Designing a nanobody against glutaredoxin

The starting design is a 126-residue nanobody modelled against helices and an adjoining loop of glutaredoxin, a small redox protein.

Target sequence: MSQVVVYSSDWCPYCMRAKALLEKKGVAFEEIKVDGKPQVRAEMAQKAGRTSVPQIWIGTRHIGGCDDLFALERAGKLDALLSA

Starting nanobody: QVQLVESGGGLVQAGGSLRLSCAASGLTDDDFISAWFRRAPGKEREFVAAISWSGRLKYYADSVKGRFTISRDHAKNTVSLQMNSLRPEDTAVYYCAAIPIEPPDENADFEDIRYWGQGTRVTVSA

Folding the sequences together gives this model.
């Protein structure tokens, strides 16, 4: 079962939607808050190639943000990634 | 036919407490985030707190962290906002909202909140 990591901030509508989808799937995830932590946000930006939250990994695979996560769900591909 | 009805507003002195409740009907699945917003006189509506269906994911505006607590009671189908250490700047009409987790269209925008209550007035006197 692949580890899921979500970089997020406190008030972040897209972060809430992404986490709610993962919660609906019954998936445990590690949340890394970027608020007030410029080193953590820089680490996320380097790993993701993006500065915005959320950023989501399933195992070593960078999924992207909220839109990317929901695109996988609409395509019927998210469950397989979560269980790989 | 989603309906959201707020209650529990009133007049309270600074430092006091109030508990707001939002009774929901027509919400029969787990695809919604419940939230509280408020509108102070002369200001735009602002985010206060949000809670996931399970109750495990909670969010607070910085201005209320440590003072307000959001909770959900599945048996009563209600969402509550416990407001402690109230300040005059908390004076506002408080609105309950239900926010679908899936975007309403392909323009995935959280600000498209579909369901609002009528509001309950909270006045905090100095």
């Amino acid at each position: 079962m692949s580890q899921v990591v979500v970089y997020s901030s406190d008030w972040c509508p897209y972060c809430m939607r992404a986490k709610a989808l993962l919660e609906k799937k019954g998936v445990a995830f590690e949340e890394i808050k970027v608020d007030g932590k410029p080193q953590v946000r820089a680490e996320m930006a380097q790993k993701a190639g993006r500065t915005s939250v959320p950023q989501i990994w399933i195992g070593t695979r960078h999924i992207g943000g909220c839109d990317d996560l929901f695109a996988l769900e609409r395509a019927g591909k998210l469950d397989a990634l979560l269980s790989a | 036919q989603v309906q959201l009805v707020e209650s529990g507003g009133g007049l309270v002195q600074a430092g006091g407490s109030l508990r707001l409740s939002c009774a929901a009907s027509g919400l029969t699945d787990d695809d919604f985030i419940s939230a509280w917003f408020r509108r102070a006189p002369g200001k735009e509506r602002e985010f206060v707190a949000a809670i996931s269906w399970s109750g495990r994911l909670k969010y607070y505006a910085d201005s209320v962290k440590g003072r307000f607590t959001i909770s959900r009671d599945h048996a009563k189908n209600t969402v509550s906002l416990q407001m402690n250490s109230l300040r005059p700047e908390d004076t506002a009409v408080y609105y309950c909202a239900a926010i679908p987790i899936e975007p309403p269209d392909e323009n995935a925008d959280f600000e498209d909140i579909r369901y609002w209550g009528q509001g309950t007035r909270v006045t905090v006197s100095a």

Numbering is sequential along each chain rather than by an antibody scheme, and residues are the binder's unless labelled as target. All structures and outcomes are computed, with no experimental confirmation.

In CDR1, D31 forms a salt bridge with target K24, and I33 rests on target M16 and A20. In CDR2, S52 and S54 hydrogen-bond to target E23, while A50, L57 and Y59 line the same helix. CDR3 places I101 on target A20, E102 and P103 on target F70, and F110 on target R17. Framework residues F47 and K65 meet target W11 and D10, respectively. Each mutant is made from the best design so far, called the parent sequence.

1. The L57I/I101V mutant is predicted to lose affinity. In the parent sequence, L57 lies against target K19 and E23, and I101 covers target A20. The mutant has no reliable pose. A shorter valine may fall short of the alanine, but the two mutations cannot be separated here.

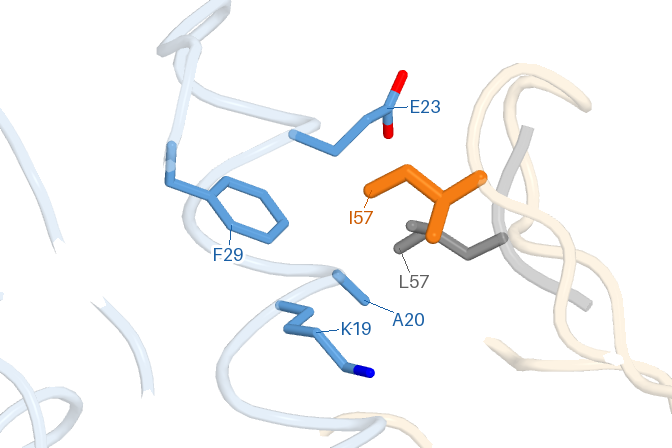
L57I beside target K19, A20, E23 and F29, with the old side chain gray, the new one orange and target residues blue. Dashes in these pictures mark polar contacts in a single prediction; the description keeps to bonds found in a majority of the models.

2. With the parent sequence as the baseline, D30Q/I101D lowers predicted affinity. D30 only grazes target K24 beforehand, and the mutant cannot be placed with confidence. One plausible cost is putting a charged aspartate against the methyl group of target A20.

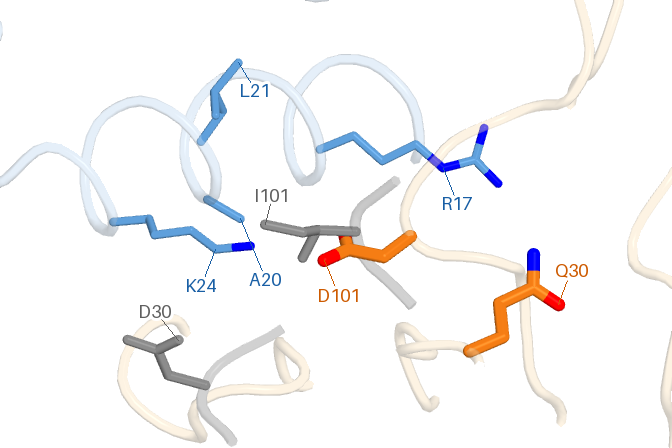
I101D and D30Q with target R17, A20, L21 and K24.

3. Here's the takeaway for F110L: predicted binding holds about steady. The ring's contact with target R17 goes, and leucine finds no lasting replacement, so that contact seems dispensable in this background. The parent sequence stays.

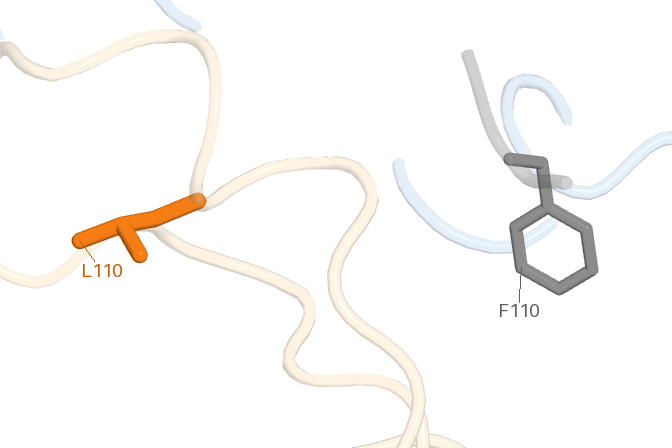
F110L, with the old binder laid onto the new pose.

4. Following L57R/F110Y, the target is expected to be bound less well. Arginine brings positive charge to a site beside target K19, and tyrosine adds a hydroxyl to the ring that meets target R17. Either could hurt, and no dependable pose shows which.

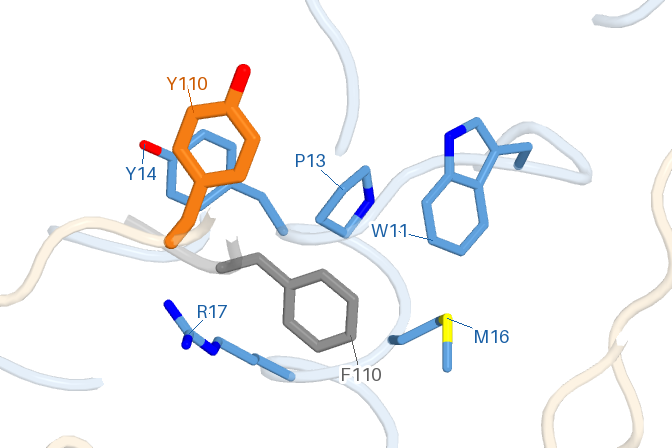
F110Y laid onto the earlier pose, with target W11, P13, Y14, M16 and R17.

5. S54K in CDR2 favors predicted binding. Serine's hydrogen bond to target E23 gives way to lysine packing against that residue. Elsewhere, E102 gains a salt bridge with target R74, and A50 leaves target M16. The longer side chain may offer more contact surface. This mutant becomes the parent sequence.

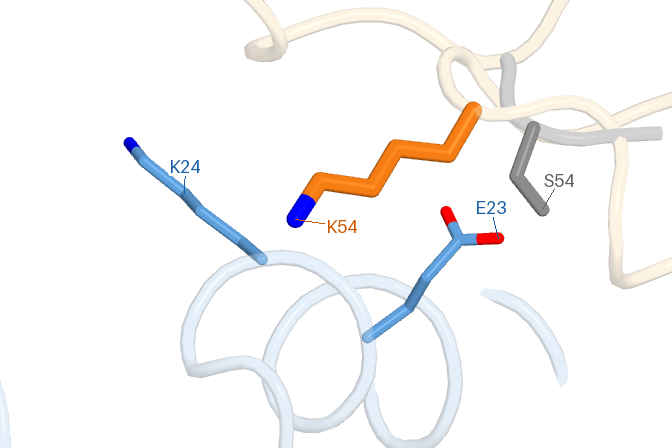
S54K with target E23 and K24.

6. The A50S/F110Y mutant's computed affinity drops sharply. A50 has no stable contact in the parent sequence, whereas F110 now nestles among target W11, P13, M16 and R17. No credible pose emerges. A hydroxyl may suit that largely nonpolar patch poorly, though F110Y is not tested alone.

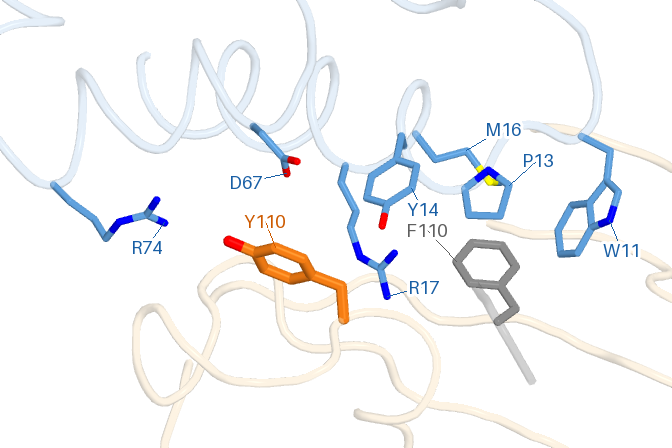
F110Y laid onto the earlier pose, with target residues including W11, P13, M16 and R17.

7. The I101Q mutant is predicted to lose a great deal of affinity. Isoleucine spans target A20 and F70, and with glutamine the binder finds no convincing placement. This single mutation suggests that a polar amide cannot stand in for hydrocarbon packing here.

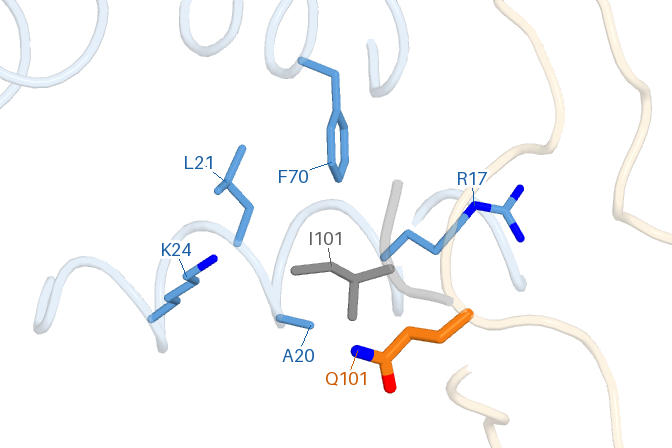
I101Q with target R17, A20, L21, K24 and F70.

8. Relative to the parent sequence, S52R/F110V greatly lowers modelled affinity. Bulky arginine replaces the hydroxyl bonded to target E23, while valine replaces the ring lying on target W11, P13, M16 and R17. Crowding or lost packing could be responsible, but the new pose is too uncertain to tell.

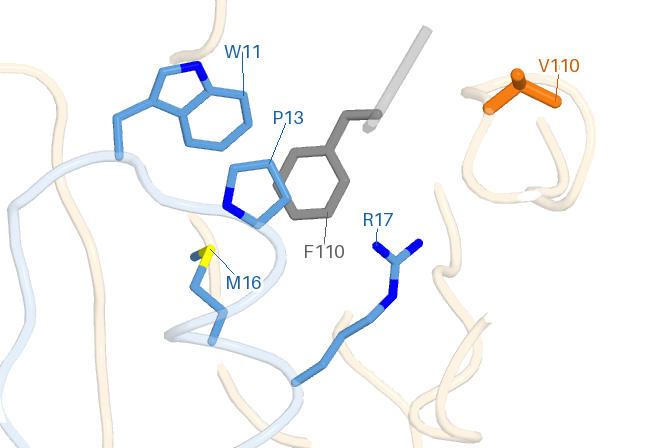
F110V laid onto the earlier pose, with target W11, P13, M16 and R17.

9. The takeaway for W53Y/K54Y is that predicted binding improves. Position 53 only brushes target E23 with either ring. Y54 keeps lysine's packing on target E23, adds a backbone hydrogen bond to it and reaches target K24. That points toward Y54 without isolating it. Both mutations enter the parent sequence.

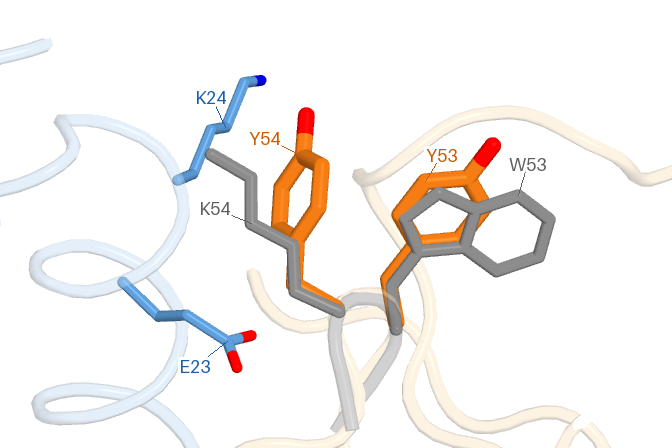
K54Y and W53Y with target E23 and K24.

10. After A50W/I113L, weaker binding is expected. Tryptophan turns a marginal contact with target M16 into full packing, and position 113 goes from no stable contact to skimming target R17. However, Y59 trades target M16 for a hydrogen bond to target E31, I101 loses target F70, and P103 loses target R17. The large indole may be wedging the surfaces apart.

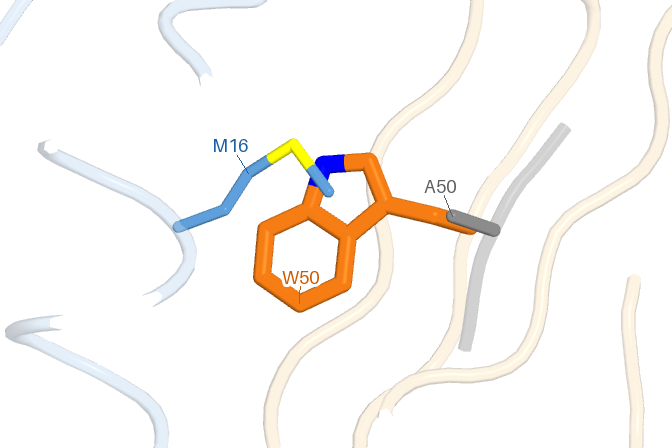
A50W with target M16.

11. I101Q, now alongside Y53 and Y54, strongly disfavors predicted binding. Isoleucine again sits on target A20 and F70, and glutamine again leaves the pose unresolved. The CDR2 changes apparently cannot make up for it.

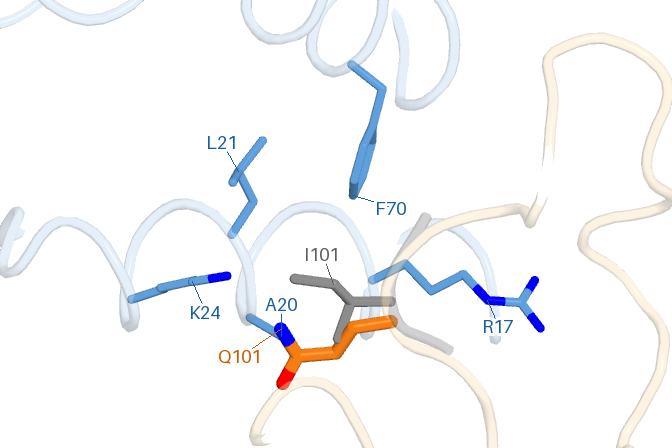
I101Q among target R17, A20, L21, K24 and F70.

12. The I101Q/E102Y mutant's computed affinity falls steeply. Besides replacing the isoleucine, it removes a glutamate that rests on target F70 and pairs with target R74. No trustworthy pose results. I101Q is already damaging alone, so this shows only that E102Y does not rescue it.

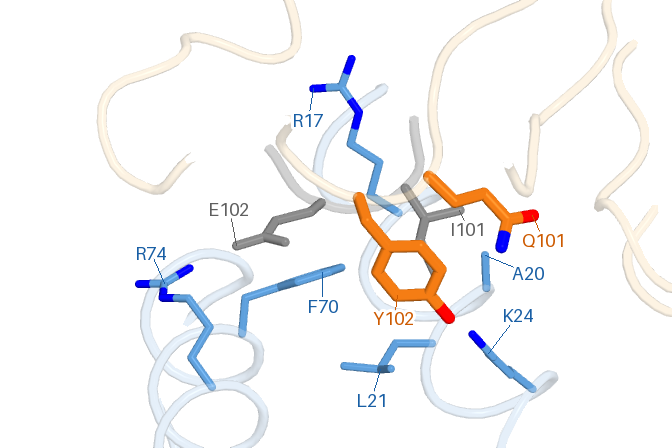
I101Q and E102Y with target residues including A20, F70 and R74.

13. The Y59D/F110E mutant is predicted to keep roughly the same affinity. Position 59 gives up target M16 and K19 for a hydrogen bond to the backbone of target W11, and sits against the like-charged target D10. Position 110 swaps target W11, P13 and M16 for a salt bridge with target R17. I33 and L57 gain packing, while D62 also nears target D10. Gains and costs seem to cancel, and neither mutation is kept.

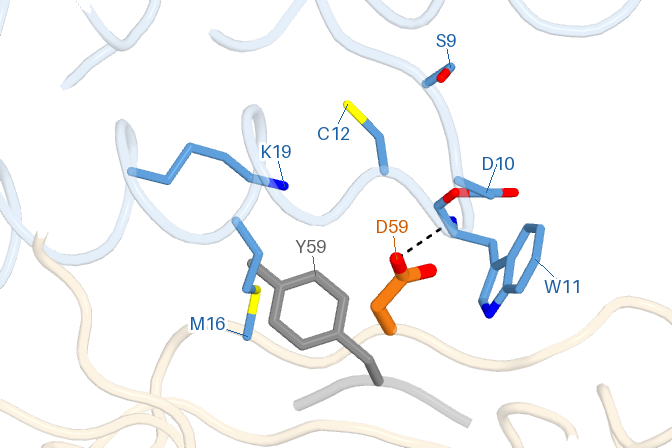
Y59D with target S9, D10, W11, C12, M16 and K19.

14. Against the parent sequence, G55Y/A108E lowers predicted affinity by a wide margin. A108 packs against target Y14 and hydrogen-bonds to it through the backbone, but glutamate holds no contact. Position 55 stays at the fringe of target E23, and Y54 loses its backbone bond to that residue. Both sites may need small residues, though either could account for the loss.

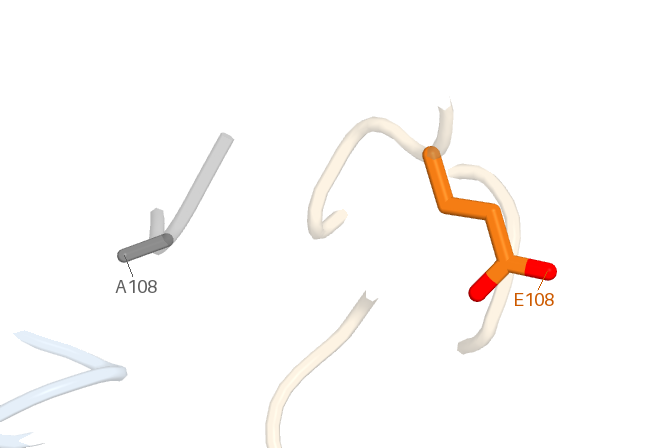
A108E, with the old binder laid onto the new pose.

15. For D109S/F110E, the takeaway is that modelled binding stays about level. Serine drops the faint contacts of D109 with target P13 and R17. E110 again exchanges nonpolar packing for a salt bridge with target R17, seemingly an even trade. The parent sequence is unchanged.

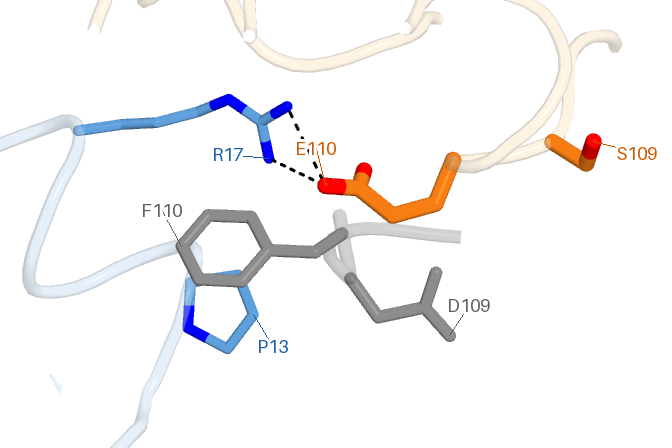
F110E and D109S near target P13 and R17, with the old binder laid onto the new pose.

16. Following L57I/I99V, the target is expected to be bound better. Position 57 shifts from target K19 and E23 to target M16 and K19, while position 99 still only grazes target R17. G55 gains a backbone hydrogen bond to target E23, and Y59 reaches target D10 and W11, suggesting a better-seated CDR2. Both mutations are carried forward. This casts suspicion on I101V in mutant 1, although the backgrounds differ.

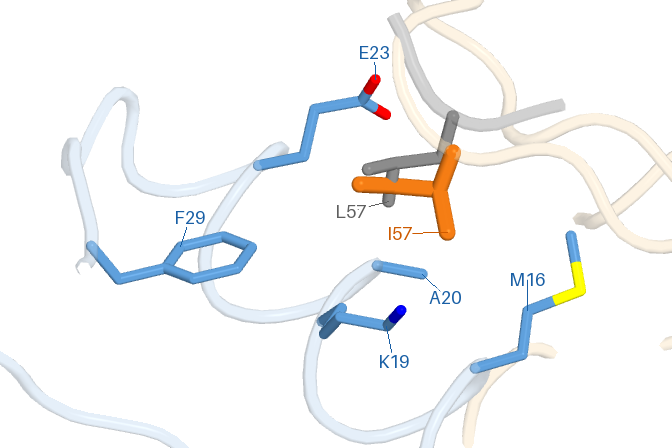
L57I with target M16, K19, A20, E23 and F29.

17. S52G in CDR2 heavily disfavors predicted binding. Serine's hydrogen bond to target E23 disappears, leaving only a glancing contact. The hydroxyl looks like an anchor, and glycine may also loosen the loop.

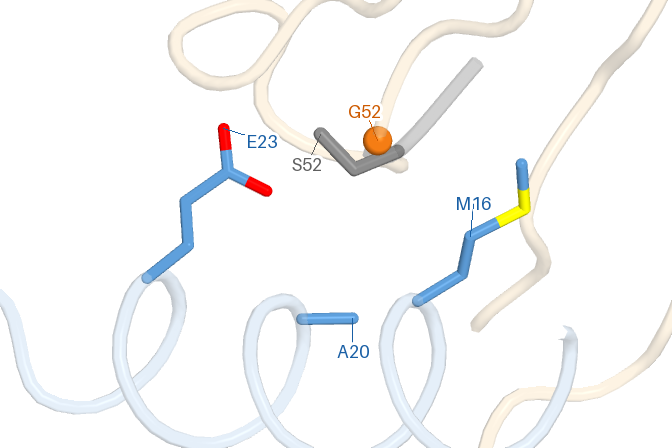
S52G with target M16, A20 and E23.

18. The S52I/Y54F mutant's computed affinity decreases greatly. In the parent sequence both residues hydrogen-bond to target E23, and the mutant has no well-defined pose. Phenylalanine retains the ring and backbone that Y54 uses, so losing the serine hydroxyl is the likelier cause.

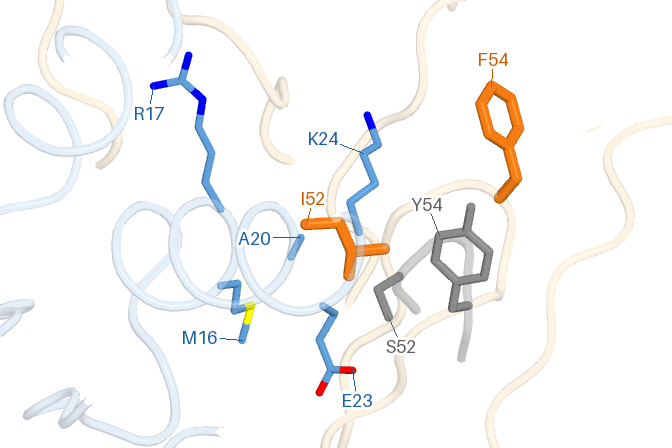
S52I and Y54F with target M16, R17, A20, E23 and K24.

19. The Y54A/I101P mutant is predicted to bind far more weakly. Alanine removes the ring lying over target E23 and K24. Proline constrains the backbone and replaces an isoleucine now touching target A20, L21 and F70. The complex cannot be modelled confidently, and both mutations may contribute.

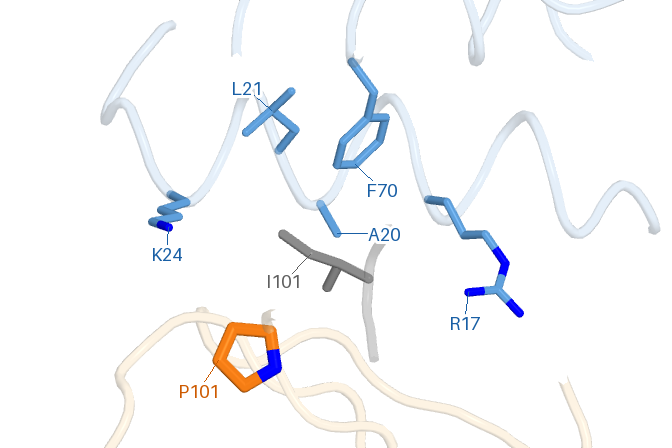
I101P laid onto the earlier pose, with target R17, A20, L21, K24 and F70.

The best design overall is mutant 16, which differs from the start by W53Y, S54Y, L57I and I99V. It is predicted to bind far better than the starting design, with moderate confidence in its interface.

Final nanobody: QVQLVESGGGLVQAGGSLRLSCAASGLTDDDFISAWFRRAPGKEREFVAAISYYGRIKYYADSVKGRFTISRDHAKNTVSLQMNSLRPEDTAVYYCAAVPIEPPDENADFEDIRYWGQGTRVTVSA

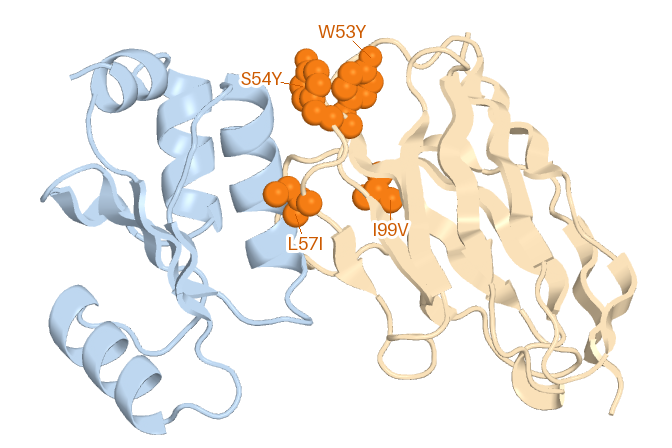
The final complex, with the target pale blue, the binder pale orange and side chains that differ from the start as orange spheres.

So what does this target want? The predictions favor two anchors: a small hydroxyl side chain at S52 for target E23, and a branched hydrophobic one at I101 for target A20, L21 and F70. Around them, they favor tyrosine at 54 over target E23 and K24, and isoleucine at 57 against target M16 and K19, though each arrives with a partner mutation. In the final model, the backbone of residues 54 to 56 also holds target E23, and the CDR3 backbone surrounds target R17. Acidic side chains meet the target's positive charges: D30 and D31 at target K24, E102 at target R74, and D112 at target R17.

Position 110 is more forgiving, with leucine or glutamate appearing in mutants of about unchanged predicted affinity. The predictions argue most clearly against a polar residue at 101 or losing the serine at 52. On the weaker evidence of paired mutations, they also discourage bulk at 50 or 55, glutamate at 108 and tyrosine at 110.